A binder for this site on maleylacetoacetate isomerase, from Clupeocephala, has to cover greasy and aromatic side chains interspersed with arginine, lysine and glutamine. Burying the first kind is generally favorable, but the second gives up water reluctantly and needs polar partners in return.

All structures and binding outcomes here are computational predictions, not experimental measurements.

The target sequence: MHLSLVGLTKPVLHGYFRSSCSWRVRIAFALKGIEYDQVPVNLIKDGGQQLTEEYKKLNPMQQVPAVEVDGIRLSQSLAVIQYIDETRPGPRLLPADPVKRAQVRMISDLIASGIQPLQNLYVLQKMGAEKVQWAQHFIVRGFEDFHGGRLSGSTSLQRREVQGGR

The starting design, a 75-residue minibinder built around three helices: MREAFIEALKEMDEELFARLVPVLMQELNIDFKEFKKEVADDEDVSDEFVEEVEEEHNEFMDELNRLYRERMRRQ

Modelled complex:
Amino acid sequence: MHLSLVGLTKPVLHGYFRSSCSWRVRIAFALKGIEYDQVPVNLIKDGGQQLTEEYKKLNPMQQVPAVEVDGIRLSQSLAVIQYIDETRPGPRLLPADPVKRAQVRMISDLIASGIQPLQNLYVLQKMGAEKVQWAQHFIVRGFEDFHGGRLSGSTSLQRREVQGGR
Amino acid sequence: MREAFIEALKEMDEELFARLVPVLMQELNIDFKEFKKEVADDEDVSDEFVEEVEEEHNEFMDELNRLYRERMRRQ
Repeated sequence: MHLSLVGLTKPVLHGYFRSSCSWRVRIAFALKGIEYDQVPVNLIKDGGQQLTEEYKKLNPMQQVPAVEVDGIRLSQSLAVIQYIDETRPGPRLLPADPVKRAQVRMISDLIASGIQPLQNLYVLQKMGAEKVQWAQHFIVRGFEDFHGGRLSGSTSLQRREVQGGR
Repeated sequence: MREAFIEALKEMDEELFARLVPVLMQELNIDFKEFKKEVADDEDVSDEFVEEVEEEHNEFMDELNRLYRERMRRQ
């Protein structure tokens, strides 16, 4: 859909509050003062709402976040954040100074690593085997670029994301 | 993990720090409220578990707030 090839539209974020990569996008939107609509994609209920054929049409990787903005569909939280930073007004999230920019990227990687208490894998495991299995699977796959298919069994939730949301 | 994050915040440019930390705290509170709503009717989630998550959340918020006040006041 094109409201205008060069027009800026209100983003629609398909995400989940337990997703560190979705969280990183929300932080970036807030820092830029951008209003957006959220569409929750519950990664635990109904066998994982990201695994539906409907969601696959939006994001073939079947992961969150996915953003509809400016007539395009973007996935990969770092790509979304960089696009927003480049196209929206306000102070840049990635500063020109290389030292400051490296510091921002380091912070972004740490945010994506799941530092929020409710994202703690061990605590989620206490909720029950079925819910823990889904939560572990999703948390492991929350790094959009590093895990391959959605059935990968890796437990390396703290793998670095490439770049960050500011 | 959280210790590394706090150390990274301490070294961050002050202007970027001042922009980031309030947003971080706001988004953390939003997510914690959503967590409590999601687990409120879930019989598999004990009150003790929710209290543990809340305690960790509050400790993180307190640390962020303390760091923010210290760093912004010393300018």

Mutations always refer to the binder, and each mutant was compared with the working design, the best one up to that point.

## Mutant 1

L9V + E34D + E38M + F49I was far less likely to bind, by the model, and had no reliable placement on the target. Leu9 had rested on the target's Ile107 and Glu34 on its Phe17, while Glu38 had hydrogen-bonded to its Tyr16 and Asn42 and paired with its Arg18. Methionine cannot replace that polar network, though any of the four changes could have contributed.

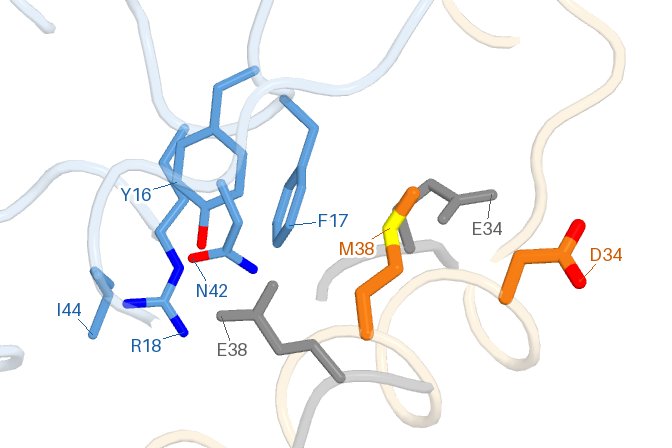
E38M and E34D overlaid on the earlier pose near Tyr16, Phe17, Arg18 and Asn42, with old side chains gray, new ones orange and target residues blue. Only one of the repeated predictions is pictured each time, with dashes for its possible hydrogen bonds; a bond that most other predictions lack is treated as absent in the text.

## Mutant 2

The predicted effect of M12V + F49M was positive. Val12, in a loop, kept the target's Ile107 but let go of its Val104. On helix 3, Phe49 had made no lasting contact, whereas the flexible Met49 reached the target's Gln125. That added reach may have helped, but the mutations were not tested apart. The pair became part of the working design.

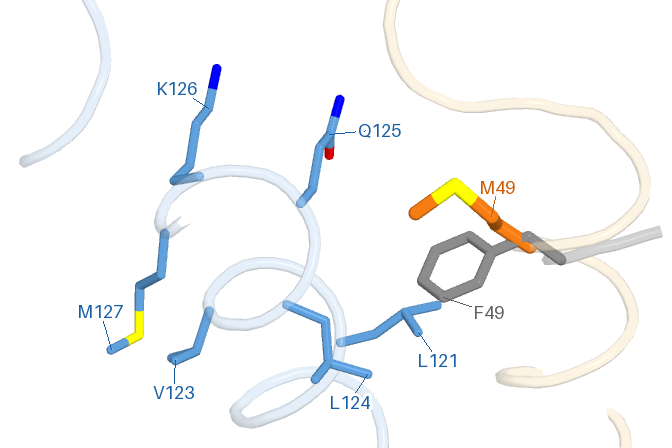
F49M beside the target's Leu121, Leu124 and Gln125.

## Mutant 3

F32M + E55R left the predicted chance of binding about the same, and was not kept. Position 32 only grazed the target's Leu118 with either side chain, and position 55 stayed clear of the target, though the binder's Asp44 lost a backbone hydrogen bond to the target's Gln125.

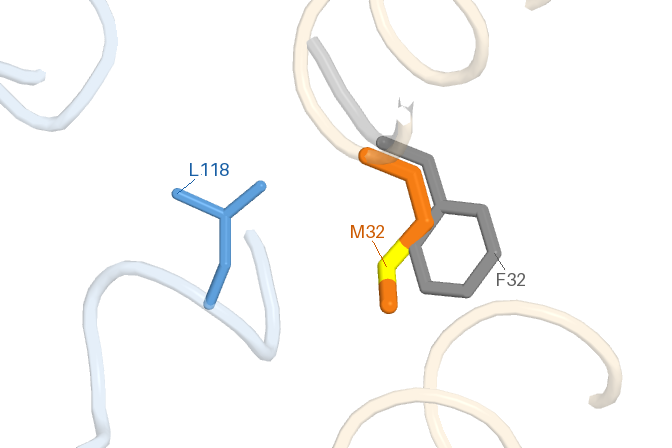
F32M near the target's Leu118.

## Mutant 4

With V45F + E56R, the model judged binding less likely. Phe45, in a loop, only brushed the target's Leu121 and Gln125, and position 56 traded the target's Pro117 for its Leu124. The binder's Glu38 also lost its hydrogen bond to Asn42 and its Val53 came off Leu118, so the bulkier pair apparently cost more than it added here.

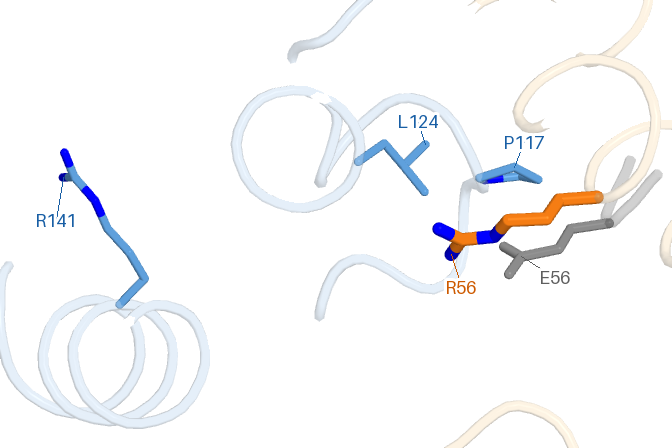
E56R with the target's Pro117, Leu124 and Arg141.

## Mutant 5

E3Y alone had a strongly negative predicted effect. Neither side chain at this helix 1 position held a steady contact with the target, yet the binder shifted: Leu28, Phe35 and Glu38 lost their packing on the target's Gln116, Leu118 and Tyr16, respectively. The local contacts do not explain why.

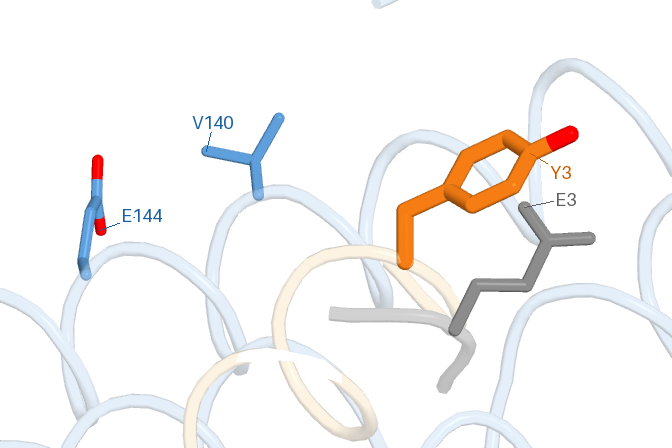
E3Y with the target's Val140 and Glu144.

## Mutant 6

L28E made binding far less likely, by the model. Leu28, on helix 2, had lain against the target's Trp23 and Gln116, and with glutamate there no dependable pose emerged. Burying a carboxylate against a tryptophan ring is costly, which suggests that this spot needs a nonpolar side chain.

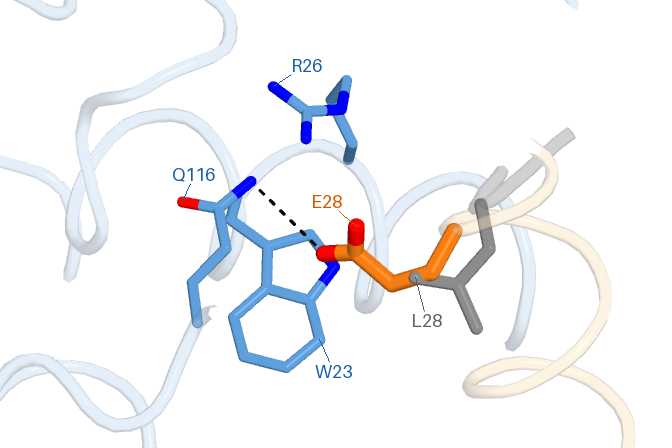
L28E beside the target's Trp23, Arg26 and Gln116.

## Mutant 7

For L20A + E59M, the predicted effect was sharply negative, and the model could not settle on a complex. Leu20, on helix 2, had touched the target's Leu31, while Glu59 had no regular partner on the target. Cutting leucine back to alanine probably removed useful packing, although the pair leaves that unproven.

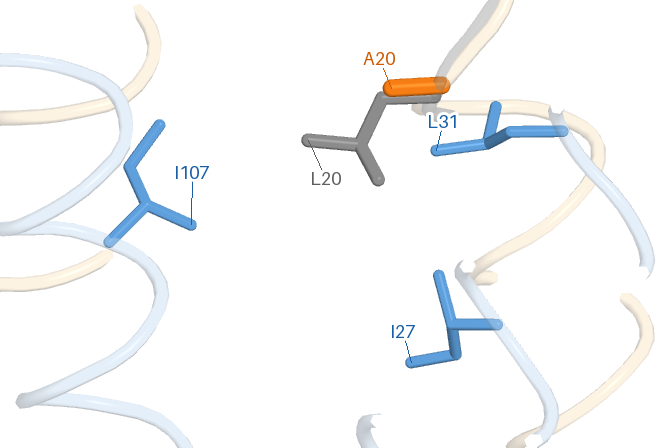
L20A near the target's Ile27, Leu31 and Ile107.

## Mutant 8

F35I was less likely to bind, by the model. Phe35, on helix 2, had spanned the target's Phe17 and Leu118. Isoleucine kept Phe17 and reached Arg18 and Leu121, but left Leu118. Despite some gains elsewhere, the binder's Asp31 lost its hydrogen bond to the target's Gln116, and Val53 also left Leu118. A flat phenyl ring seemed to fit here better than a branched chain.

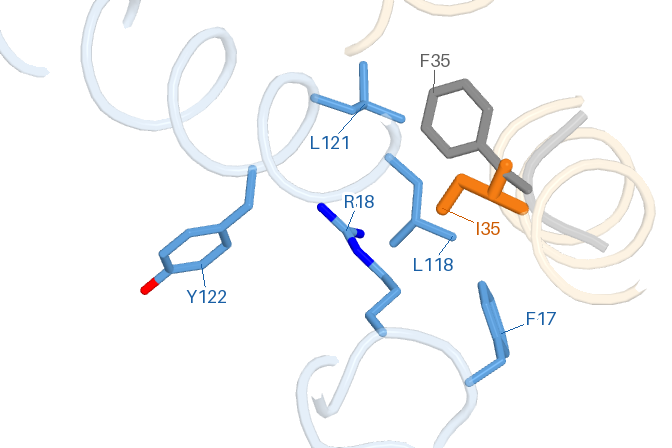
F35I among the target's Phe17, Arg18, Leu118 and Leu121.

## Mutant 9

L9E + D13G + E38G + E55Q had a large negative predicted effect and yielded no trustworthy pose. It put a charge where Leu9 had met the target's Ile107 and removed the Glu38 side chain that bonded to the target's Tyr16, Asn42 and Arg18. Either could account for the result, and these seem likelier causes than changes at the more peripheral Asp13 and Glu55.

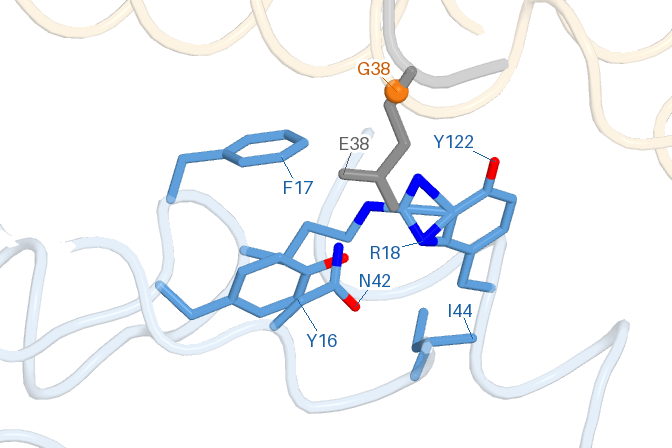
E38G overlaid on the earlier pose, near the target's Tyr16, Phe17, Arg18 and Asn42.

## Mutant 10

The model rated E11V + V53A much less likely to bind. Position 11 kept its hydrogen bond to the target's Gln103, which ran through the backbone. On helix 3, however, Val53 had covered the target's Pro117 and Leu118, and alanine reached neither. The binder's Met49 also left Gln125, so a loosened helix 3 is a plausible explanation.

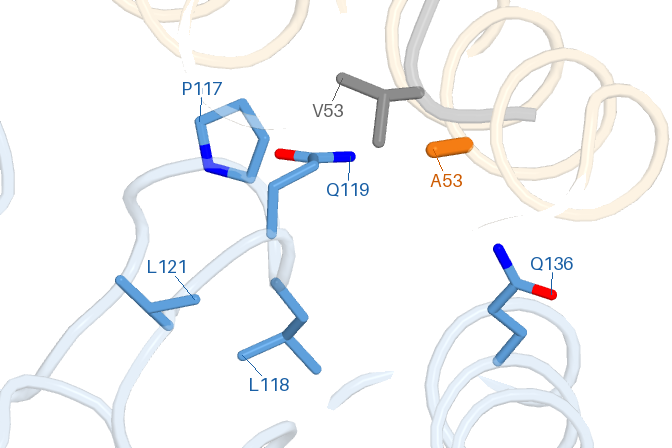
V53A near the target's Pro117, Leu118 and Leu121.

## Mutant 11

R2Q + L16F + V45F + E56R was more likely to bind, by the model. Gln2 kept arginine's packing on the target's Ile115 and added a hydrogen bond to that residue's backbone. Phe16 settled onto the target's Val104, which leucine had only skimmed. Phe45 now lay against the target's Leu121 and Gln125, and Arg56 stayed on its Pro117.

V45F + E56R had been unfavorable alone in mutant 4, so R2Q, L16F or both apparently tipped the balance, perhaps by seating the binder better. All four entered the working design.

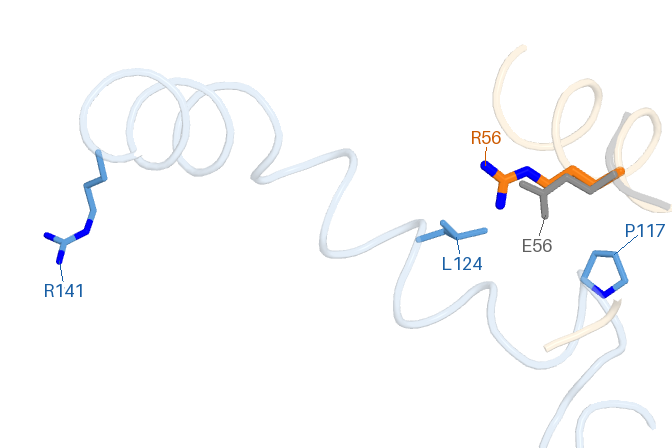
E56R alongside the target's Pro117, Leu124 and Arg141.

## Mutant 12

Predicted binding fell steeply with A8E + L20A, which left no credible pose. Ala8, on helix 1, had sat against the target's Met106, an awkward neighbor for a larger, charged residue. Leu20 had lightly touched the target's Ile27, Leu31 and Ile107. Both mutants containing L20A fared badly, casting suspicion on it without isolating it.

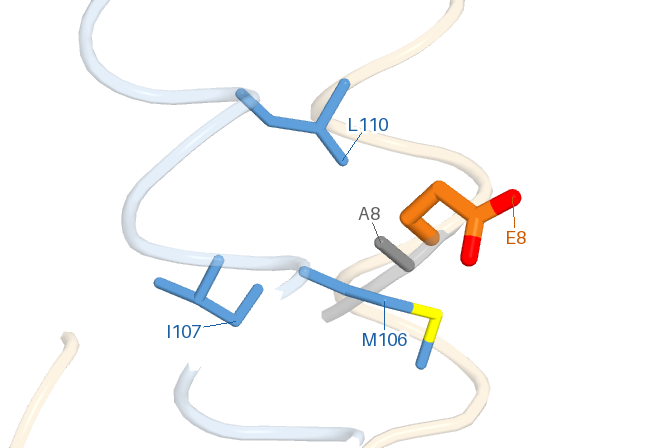
A8E beside the target's Met106, Ile107 and Leu110.

## Mutant 13

The predicted effect of Q2R + F35W was negative. Restoring Arg2 removed the hydrogen bond to the target's Ile115 backbone. Trp35 kept the target's Phe17 and Leu118 but exchanged Leu121 for Arg18, and the binder shifted, with Phe45 also leaving Leu121. The indole may have been too bulky, though the reversion could equally be responsible.

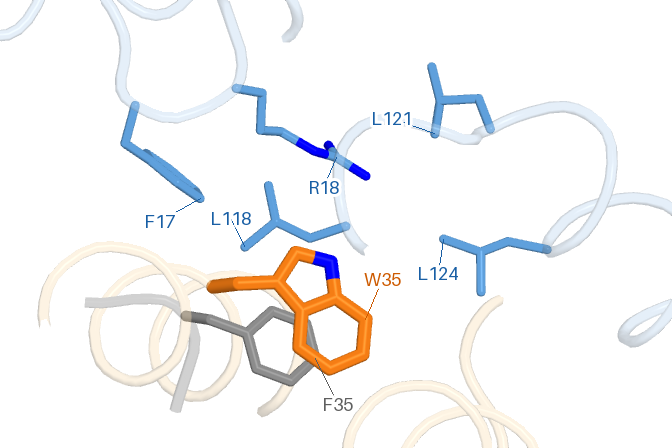
F35W among the target's Phe17, Arg18, Leu118 and Leu121.

## Mutant 14

F16G + R19H + F45Y + F60H was much less likely to bind, by the model, with no convincing pose. The phenylalanines had covered the target's Val104 (Phe16), Leu121 and Gln125 (Phe45), and Ile115 (Phe60), and Arg19 had hydrogen-bonded to the backbone of its Leu31. Removing one ring and making the others more polar probably weakened hydrophobic packing, but the blame cannot be divided.

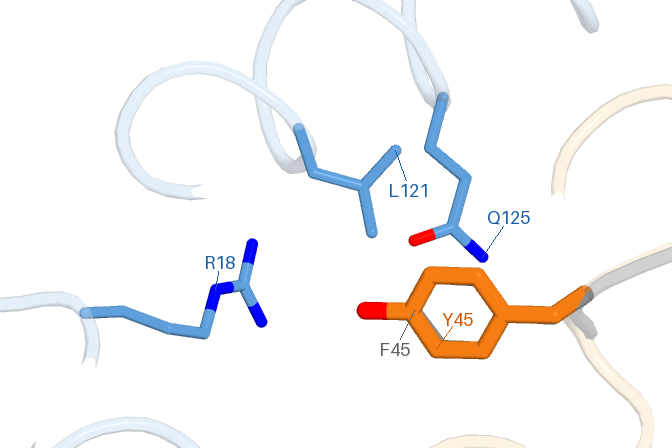
F45Y overlaid on the earlier pose, near the target's Arg18, Leu121 and Gln125.

## Mutant 15

L9K + L28H gave a strongly negative prediction. Lys9 abandoned the target's Ile107, and His28 moved from its Trp23 and Gln116 to Ile115. As the binder shifted, Gln2 lost its hydrogen bond and Phe5 came off the target's Ile111 and Ile115. Like the earlier changes at these positions, this suggested that leucine's size and nonpolar surface suited both.

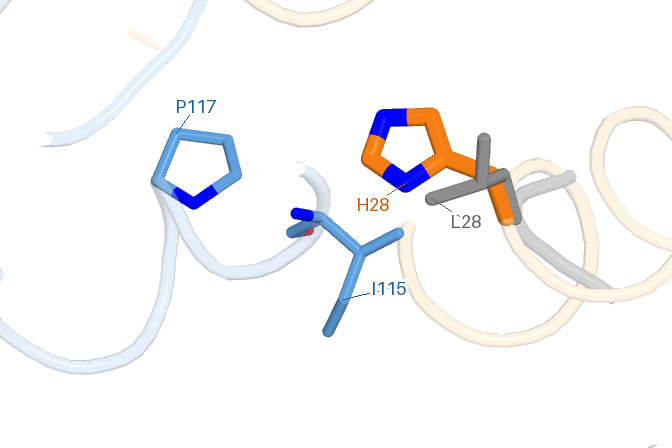
L28H near the target's Ile115 and Pro117, with the old binder overlaid on the new pose.

## Mutant 16

By the model, E11N + D13Y + M49Q + R56W was far less likely to bind, and its placement was uncertain. Large aromatics replaced Asp13, beside the target's Lys100, and Arg56, on its Pro117. Glu11 had bonded through the backbone, and Met49 had no persistent contact at this stage. Crowding is possible, but the contacts single out no cause.

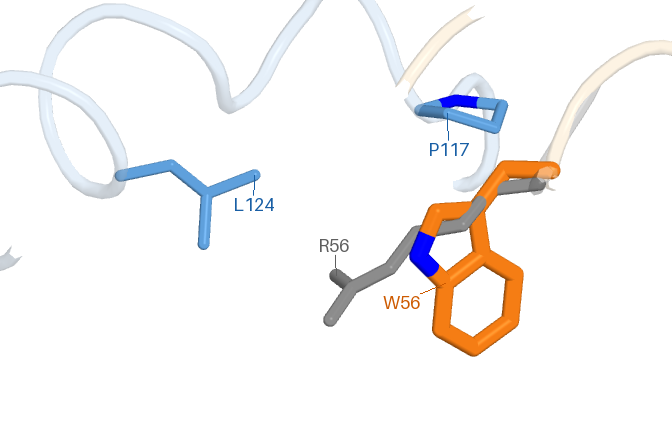
R56W overlaid on the earlier pose, near the target's Pro117 and Leu124.

## Mutant 17

D31V had a positive predicted effect. The binder's Asp31, on helix 2, had formed a salt bridge with the target's Arg26 and a hydrogen bond with its Gln116, and had touched its Phe17. Valine gave these up and nestled against the target's Trp23 and Leu118. The binder's Glu27 also lost its salt bridge to Arg26, while Arg19 gained hydrogen bonds to the target's backbone at Pro91 and Arg92. The polar bonds at position 31 may not have repaid the cost of stripping water from aspartate in such greasy surroundings. D31V was kept.

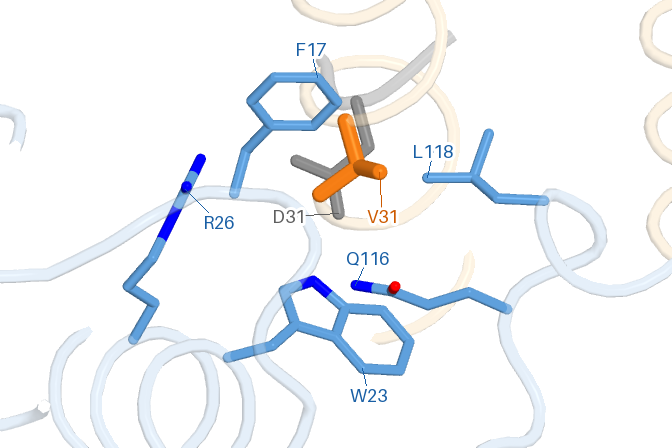
D31V among the target's Phe17, Trp23, Arg26, Gln116 and Leu118.

## What the target wants

The best design overall was mutant 17, carrying R2Q + M12V + L16F + D31V + V45F + F49M + E56R. It was far more likely to bind than the start, by the model, and its predicted interface was confident.

Its sequence: MQEAFIEALKEVDEEFFARLVPVLMQELNIVFKEFKKEVADDEDFSDEMVEEVEERHNEFMDELNRLYRERMRRQ

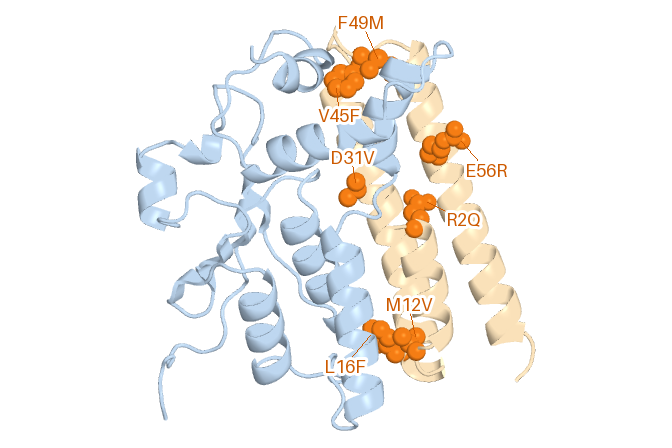
The final complex, with the target pale blue, the binder pale orange and side chains that differ from the start as orange spheres.

The predictions favor a nonpolar face on helix 2: Leu28 on the target's Trp23, Val31 between its Trp23 and Leu118, and Phe35 across its Phe17 and Leu118. Single mutations support these choices most directly. Combined mutations and modelled contacts also favor Phe5, a small Ala8 and Leu9 along the target's Met106 and Ile107, with Phe16 on its Val104 and Leu20 on its Leu31. Farther along, the binder's Phe45, Met49 and Val53 covered the target's Leu121, and Phe60 met its Ile115.

Polar side chains appear to belong where they have specific partners: Gln2 and Arg19 at the target's backbone, Glu34 at its Arg26, and Glu38 at its Tyr16. The predictions argue against charges at binder positions 28 and 31 and against isoleucine at 35. More tentatively, they disfavor charges at 8 and 9, trimming 20 or 53 to alanine, and replacing Glu38. Tyrosine at position 3 is also best avoided, even though it made no steady contact with the target.